The target was a bacterial 3-oxoacyl-[acyl-carrier protein] reductase.

Target sequence: MRQQKRGKIVSLSSIAGRRSAPFMGIYGVAKAGIEMMTKVMAQELAPFNIQVNAVAPCMVRTKFSEPFWSNAEFYDQIVKAIPIGRIAEPADVAWPVLFLCSEASDFMTGQTMMVDGGSSAI

Starting minibinder: SYLLPFTYGGKPVVAMVIIAPKPLPADFSIEKLLKIFEKALEVKDEPDFDPDDDEPVDVEVIVEIDDDTKVTITIYKIGGVIHITVIIEIN

This is the structural model for those sequences.
Amino acid sequence: MRQQKRGKIVSLSSIAGRRSAPFMGIYGVAKAGIEMMTKVMAQELAPFNIQVNAVAPCMVRTKFSEPFWSNAEFYDQIVKAIPIGRIAEPADVAWPVLFLCSEASDFMTGQTMMVDGGSSAI
Amino acid sequence: SYLLPFTYGGKPVVAMVIIAPKPLPADFSIEKLLKIFEKALEVKDEPDFDPDDDEPVDVEVIVEIDDDTKVTITIYKIGGVIHITVIIEIN
Repeated sequence: MRQQKRGKIVSLSSIAGRRSAPFMGIYGVAKAGIEMMTKVMAQELAPFNIQVNAVAPCMVRTKFSEPFWSNAEFYDQIVKAIPIGRIAEPADVAWPVLFLCSEASDFMTGQTMMVDGGSSAI
Repeated sequence: SYLLPFTYGGKPVVAMVIIAPKPLPADFSIEKLLKIFEKALEVKDEPDFDPDDDEPVDVEVIVEIDDDTKVTITIYKIGGVIHITVIIEIN
């Protein structure tokens, strides 16, 4: 009997290259790059039964992002772009990541799952 | 496209990749996964890690969450971006 080796790769990244405008424009460039990398890797790794997907969150409430969400002016600007009206919690991202790392997503590869409170739909 | 926008104002930006060499069971504990995320983000507090330093840095941390789960966290700083690779291995 032969067991098929399998794997899951899930990319999550945030790039803020502008020192004066922490959430302007740069998300669009990073998003496009991750989407292309995800598609290319998915095609190359599919023969090995490895699925490659991405999760693209909005800002997540973490210790590392605290300078942005603890400042009322920055927070207000961030949530204006999020239809749900708040930034994400770590659990909001963890559930999609679990799904994409599990056998439940075996037919999904090359996809970017937006977990952004609706911000990219506008 | 970020799980975790980490810094602004000269501090590094983080990219995270999660690798499961064997697919996780769909009922994998969400609380365990959250703990893994939290642990990966704590690595910036390792003694030899300087987020303001532009030179490459390699930090590897192995965390045994329980008897069935081993997590390897690797951090690289390349081109002003912190790359965190999280390998979750289940028995």

None of these binders was made or tested, so every structure and binding effect is a prediction.

## Design 1

We begin with S to A at position 1, L to Y at 3 and I to M at 18. S1 had grazed the target, L3 had no steady contact, and I18 paired its backbone with target V10.

The result was a large predicted loss. M18 kept the pairing and reached target C101, but the binder shifted, and its P23 left target R6, K8 and S102. Methionine may have fitted poorly in place of a branched side chain.

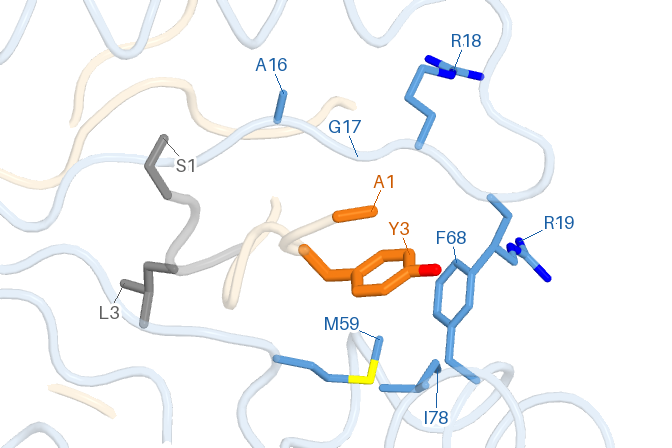
L to Y at 3 and S to A at 1 are shown with target R18, M59 and F68, with old side chains gray, new ones orange and target residues blue. In every panel, a dashed line is a polar contact in that particular model; the description keeps to bonds found in a majority of the models.

## Design 2

The starting binder next received Y to F at position 2, V to T at 17, L to M at 33 and L to E at 41. Y2 had rested on target I15 and Y27, V17 had grazed the I9 strand, L33 lay on A94 and L98, and L41 on F64.

This brought a predicted gain and became the working design. F2 and T17 made only light contact. M33 added target V97, while E41 hydrogen-bonded to T62 and the backbone of K63 and F64. Flexible methionine may have filled the hydrophobic surface better, though no substitution was isolated.

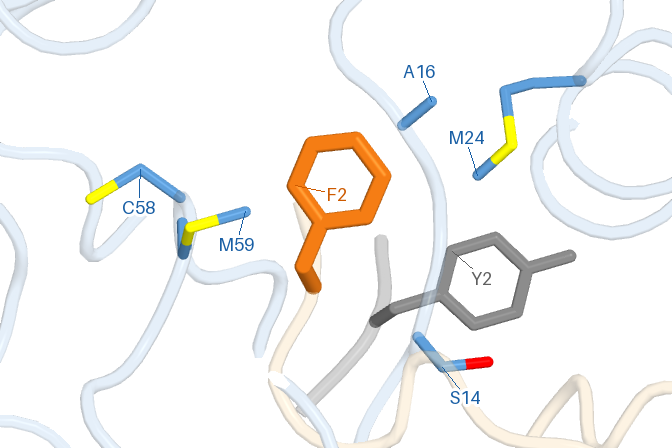
Y to F at 2 is shown with target S14, C58 and M59.

## Design 3

Here we had S to N at position 1, P to V at 5, A to E at 20 and V to L at 81. S1 had brushed the target, P5 lay against target S65, A20 paired with K8's backbone, and V81 had no steady contact.

The set was predicted to be very harmful, and no reliable binding arrangement emerged. Glutamate might seem suited to the target's basic R6 and K8, but it may have been too large here.

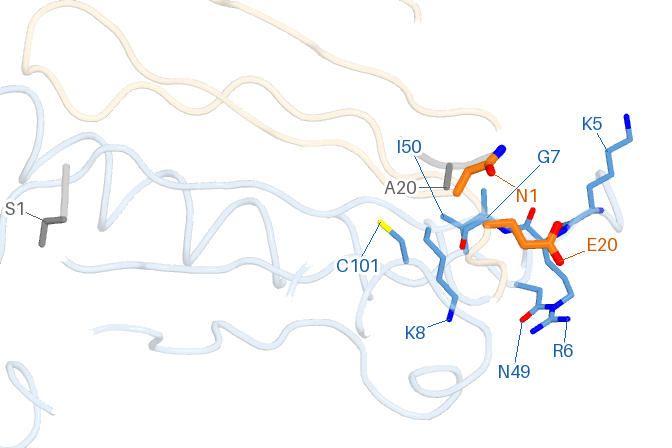
S to N at 1 and A to E at 20 are shown with target R6, K8 and C101.

## Design 4

The substitutions were F to N at position 2, P to K at 5, P to G at 23 and E to D at 41. F2 had touched lightly, P5 met target S65, P23 nestled among R6, K8, S102 and E103, and E41 bonded around T62.

A predicted loss followed, and the binder moved. N2 and K5 had no steady partners, while G23 and D41 only grazed the target. Glycine probably sacrificed proline's packing and rigidity, and aspartate may have been too short for the hydrogen bonds.

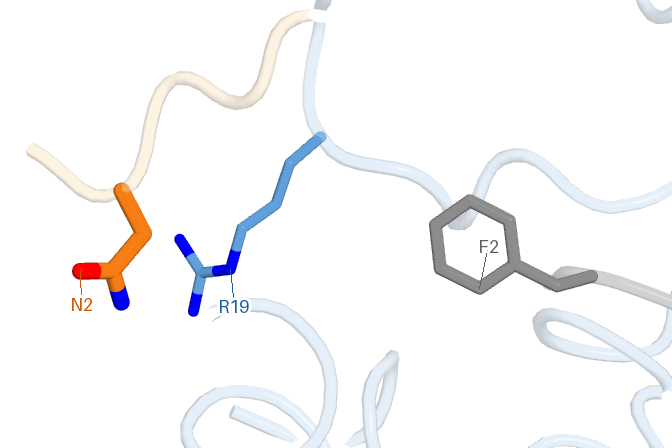
F to N at 2 is shown with target R19.

## Design 5

This design combined L to Y at position 3, P to T at 5, V to Y at 14 and M to Y at 16. L3 had contacted target L12 and V60, P5 met S65, V14 hydrogen-bonded to S14, and M16 paired with and leaned on L12.

They were predicted to be harmless, without displacing the working design. The binder shifted and the first three positions lost their firm contacts, but Y16 preserved both interactions with target L12. That site apparently had room for an aromatic ring.

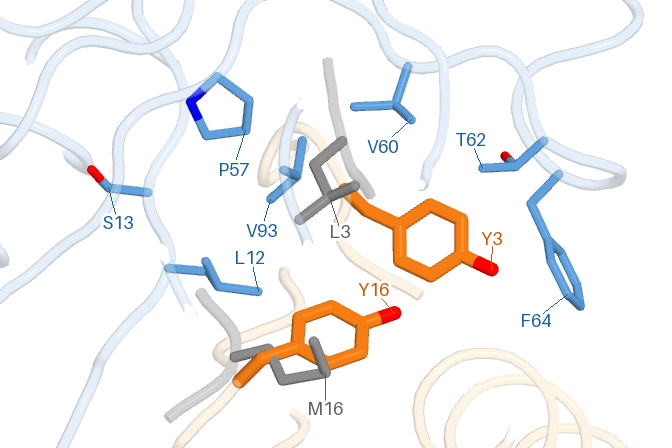
L to Y at 3 and M to Y at 16 are shown with target L12, V60 and F64.

## Design 6

Next came F to K at position 6, V to R at 13, A to L at 15 and I to V at 30. F6 had touched target F64, V13 hydrogen-bonded to S14, A15 met I34, and I30 covered A94, W95 and L98.

Predicted binding hardly changed, so the working design stayed. In a shifted arrangement, K6 and R13 made little contact. L15 still met target I34, and V30 held W95 and L98, suggesting that a smaller branched hydrophobe sufficed there.

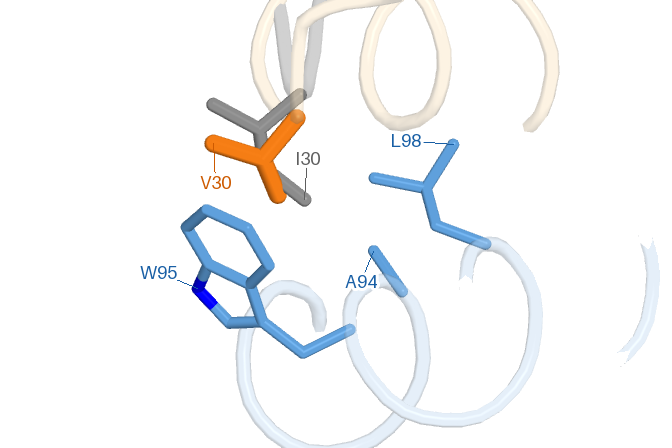
I to V at 30 is shown with target A94, W95 and L98.

## Design 7

We then had S to Y at position 1, M to A at 16, L to A at 24 and K to R at 44. S1 had touched lightly, M16 and L24 held target L12 and C101 through backbone bonds and packing, and K44 lay on F64.

These were predicted to be harmful. Y1 reached target I15, but the binder's R44 and E41 loosened around F64. Both alanines kept their partners, yet probably buried less hydrophobic surface.

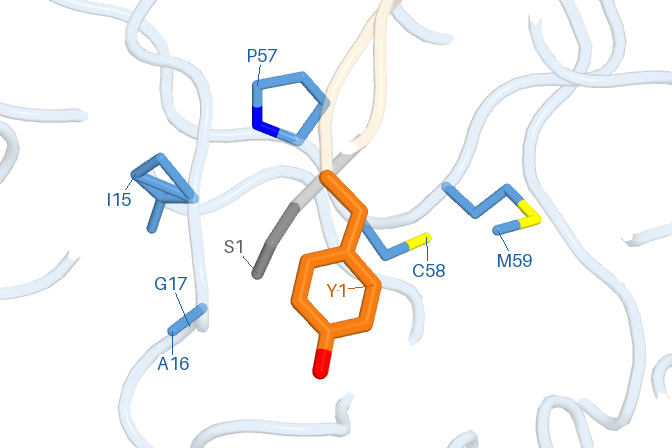
S to Y at 1 is shown with target I15, C58 and M59.

## Design 8

This one carried A to V at position 15, A to R at 20, E to K at 41 and V to I at 81. A15 had met target I34, A20 paired with K8, E41 bonded around T62, and V81 had no steady partner.

The predicted loss was large. V15 and R20 kept their contacts, but the binder shifted and K41 lost the hydrogen bonds. Lysine cannot accept such bonds as glutamate does, and positive charges near target K8 and K63 may have been repelled.

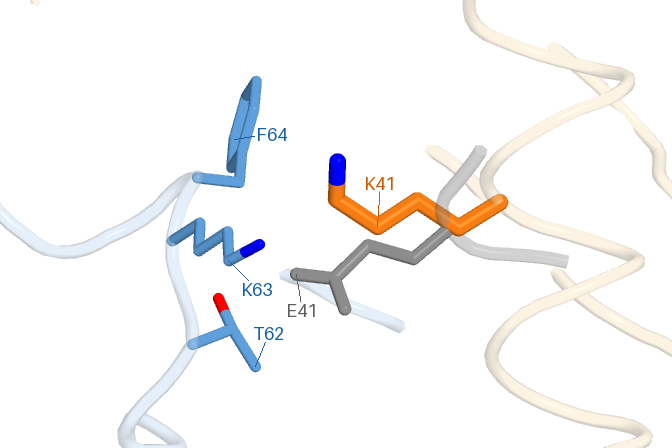
E to K at 41 is shown with target T62, K63 and F64.

## Design 9

The substitutions here were L to F at position 3, V to P at 13 and A to L at 15. L3 had lain on target L12 and V60, V13 hydrogen-bonded to S14, and A15 touched I34.

They were predicted to be helpful, making this the new working design. L15 spanned target S13 and I34, whereas F3 made little contact, P13 had no steady partner, and the binder's E41 let go of K63. Leucine may have improved packing, but it also appeared in design 6 without a net benefit. The contacts did not fully explain the gain.

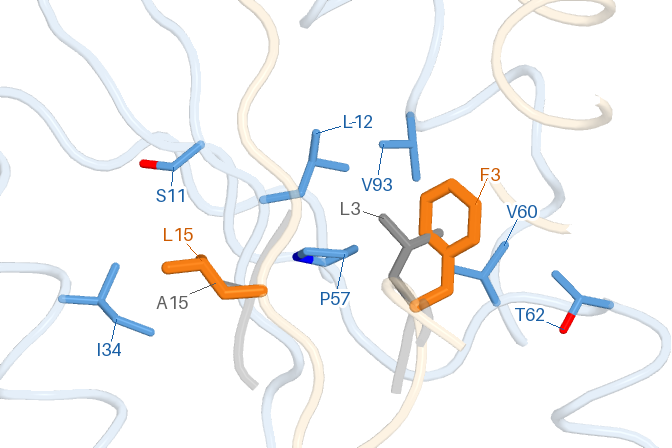
L to F at 3 and A to L at 15 are shown with target L12, I34 and V60.

## Design 10

Onto that binder went L to P at position 4, F to Y at 6 and Y to E at 76. L4 had rested on target M59 and F68, F6 now lay on Y27, and Y76 had no steady contact.

The outcome was a predicted loss, with none of the new residues engaging the target. Proline may have bent the loop away, while glutamate could have weakened the binder's own sheet.

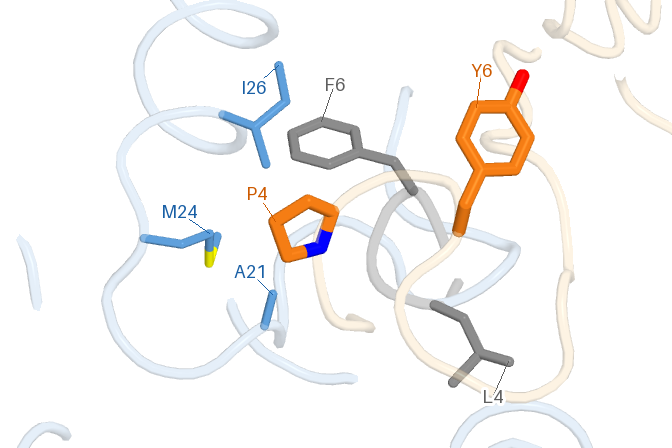
L to P at 4 and F to Y at 6 are shown with target A21, M24 and I26.

## Design 11

Next were V to I at position 14, T to Y at 17, I to V at 19 and I to R at 30. The first three had only skimmed the target, while I30 covered target A94, W95 and L98.

This combination was predicted to be harmful. Y17 gained target S11 and M37, but R30 lost L98. A charged side chain probably suited that oily patch poorly.

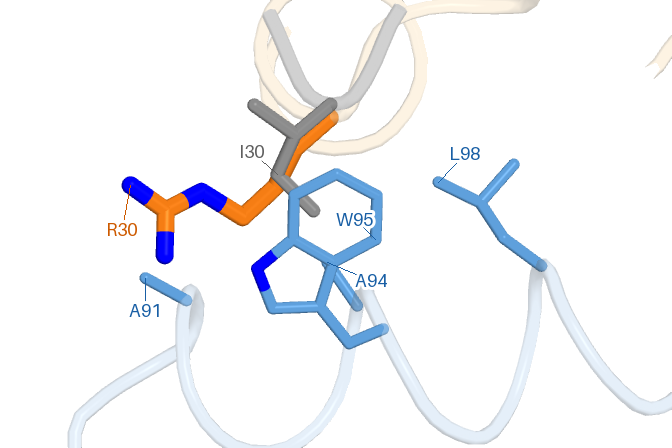
I to R at 30 is shown with target A94, W95 and L98.

## Design 12

This design had A to K at position 20, P to V at 21, K to R at 22 and M to E at 33. A20 had paired with target K8, P21 and K22 brushed R6, and M33 covered A94, V97 and L98.

A large predicted loss came with no dependable placement of the binder. Likely liabilities were glutamate against a hydrophobic helix and, again, a long charged residue at 20.

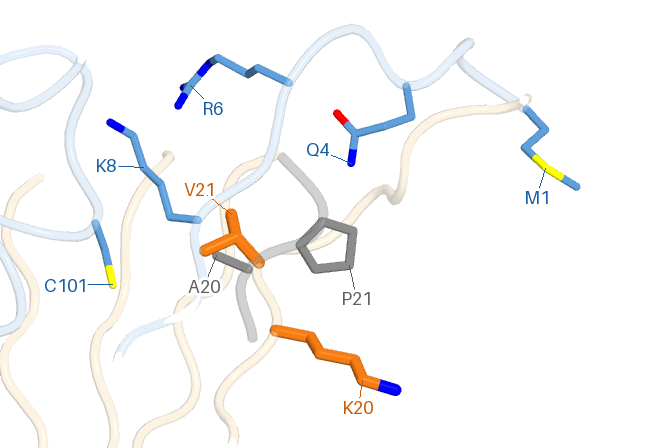
P to V at 21 and A to K at 20 are shown with target R6, K8 and C101.

## Design 13

We turn to P to V at position 5, A to S at 20, L to H at 34 and F to Y at 37. P5 had touched lightly and A20 paired with target K8. L34 and F37 together covered target P90, A91, V93, A94 and V97.

The substitutions produced a predicted loss and a shifted binder. S20 kept its pairing, but H34 and Y37 both left target A94, and Y37 also left V97. Their polar groups probably matched this surface less well.

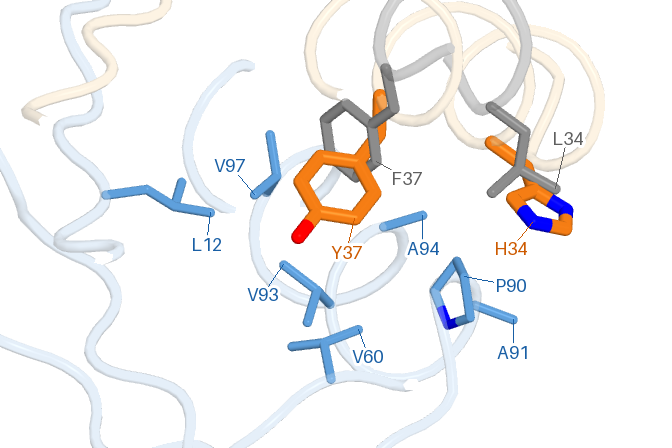
F to Y at 37 and L to H at 34 are shown with target P90, V93, A94 and V97.

## Design 14

Here the substitutions were F to Y at position 6, D to E at 54 and K to V at 77. Only F6 had a steady partner, target Y27.

They were predicted to be harmless, and the working design was retained. None of the new residues made steady contact. The Y27 interaction therefore seemed dispensable, pointing to positions 4 or 76 for the loss in design 10.

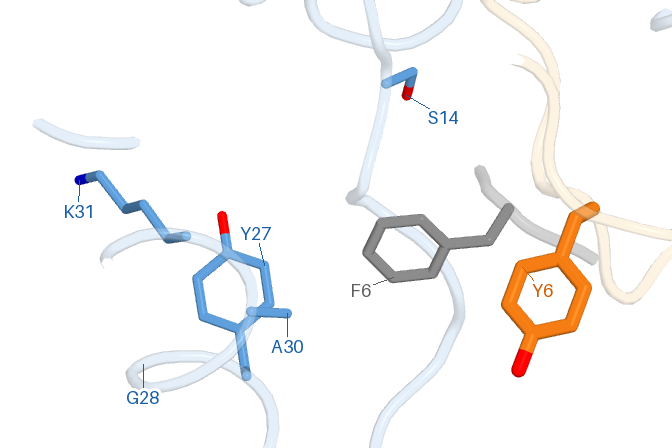
F to Y at 6 is shown with target S14, Y27 and K31.

## Design 15

Then came F to W at position 3, M to V at 16 and I to Y at 30. F3 had grazed target S14, M16 held L12, and I30 covered A94, W95 and L98.

Together they gave a predicted loss. W3 reached target Y27 and V16 stayed on L12, but Y30 retained only W95. Its rigid ring may have fitted the helix poorly, and valine offered less bulk than methionine.

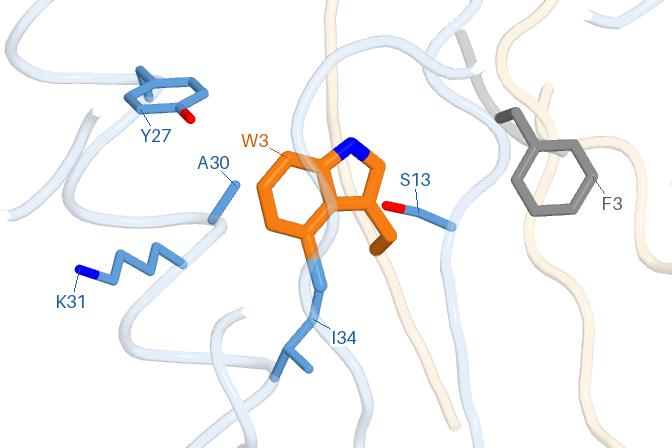
F to W at 3 is shown with target Y27, K31 and I34.

## Design 16

This design introduced S to Q at position 1, F to L at 3, F to L at 6 and I to G at 30. S1 had no steady partner, F3 brushed target S14, F6 met Y27, and I30 sat on the W95 patch.

The effect was predicted to be harmful. The first three made no steady contact, and G30 only skimmed target W95 and L98. Glycine probably both removed packing and loosened the binder's helix.

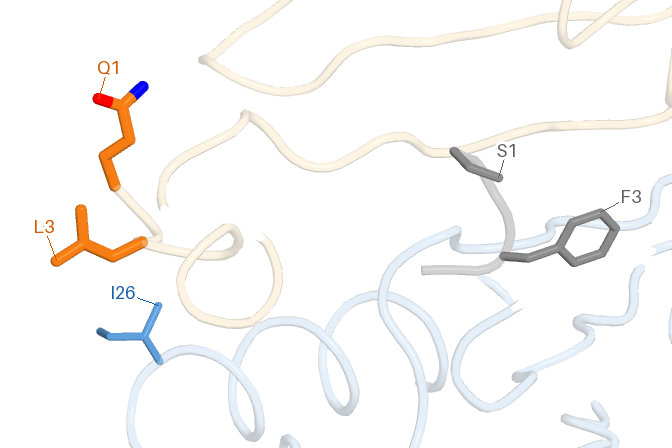
F to L at 3 and S to Q at 1 are shown with target I26.

## Design 17

The substitutions were P to R at position 5, Y to M at 8, F to L at 28 and L to F at 34. P5 had touched lightly, Y8 lay on target F68, F28 on L98, and L34 on P90, A91 and A94.

The predicted loss was severe. M8 left target F68, while L28 and F34 kept their partners. However, the binder shifted, and its I30, M33 and F37 each lost a contact. The bulkier F34 may have pried the helices apart.

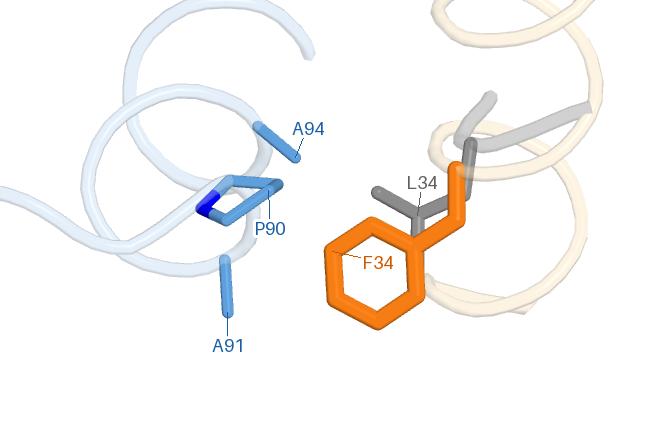
L to F at 34 is shown with target P90, A91 and A94.

## Design 18

Here we had F to Y at position 2, I to V at 18 and L to K at 24. F2 had grazed target L12 and S14, I18 paired with V10, and L24 bonded to and rested on C101.

This was predicted to be very harmful, leaving no trustworthy arrangement of the complex. Tyrosine had occupied position 2 at the start, so suspicion fell on shortening I18 or placing a charge at 24.

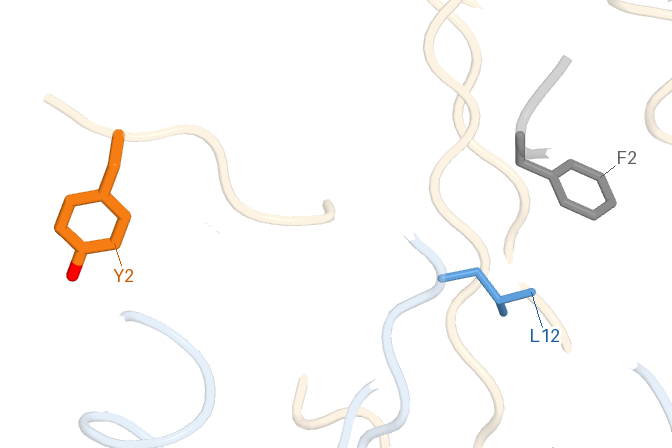
F to Y at 2 is shown with target L12.

## Design 19

This design combined F to V at position 3, I to V at 18 and L to A at 24. F3 had brushed target S14, while I18 and L24 held V10 and C101.

It brought a large predicted loss. V18 kept its backbone pairing, but A24 let go. The binder shifted, pulling its P23 off target R6, K8 and S102 and bringing its K22 near the like-charged K8. Shrinking both 18 and 24 probably undermined this end of the interface.

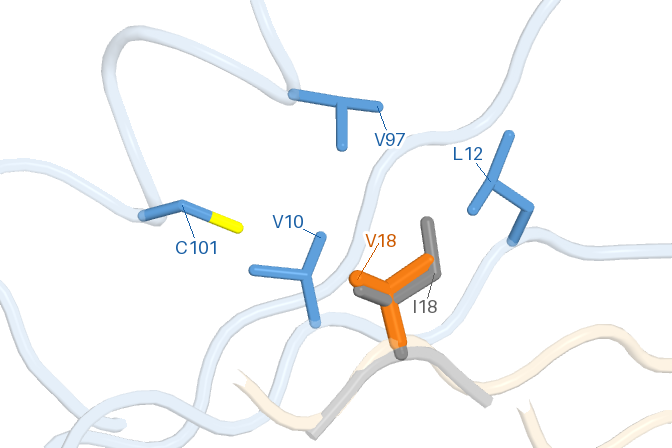
I to V at 18 is shown with target V10, V97 and C101.

## What the predictions favored

The best binder overall was design 9, which also carried the substitutions from design 2.

Final sequence: SFFLPFTYGGKPPVLMTIIAPKPLPADFSIEKMLKIFEKAEEVKDEPDFDPDDDEPVDVEVIVEIDDDTKVTITIYKIGGVIHITVIIEIN

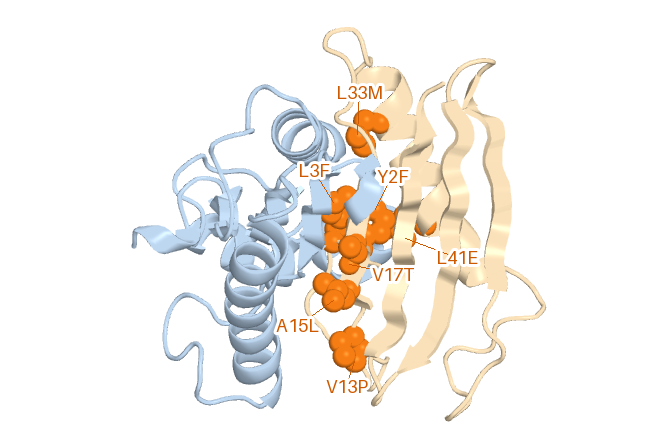
The final complex is shown with the target pale blue, the binder pale orange and side chains differing from the start as orange spheres.

Because substitutions came in groups, these preferences remained inferences. The predictions favored a binder strand pairing through positions 16, 18 and 20 with target L12, V10 and K8. They leaned toward a large side chain at 16, isoleucine at 18 and alanine at 20, with leucine at 15 against target I34. Beyond the strand, P23 sat among target R6, K8, S102 and E103, and L24 held C101.

They also favored hydrophobic cover for the target's helical surface from P90 to L98: phenylalanine at 28 and 37, isoleucine or valine at 30, methionine or leucine at 33, and leucine at 34. The binder's N-terminal loop was more forgiving, though L4 and Y8 against target F68 seemed worth keeping. E41 arrived with a predicted gain but made no firm contact in the final complex.

The substitutions to avoid were those that put long charged residues at 20, trimmed 16, 18, 23 or 24, added charge or polarity to the hydrophobic contacts, or placed glycine at 30 or rings at 30 or 34.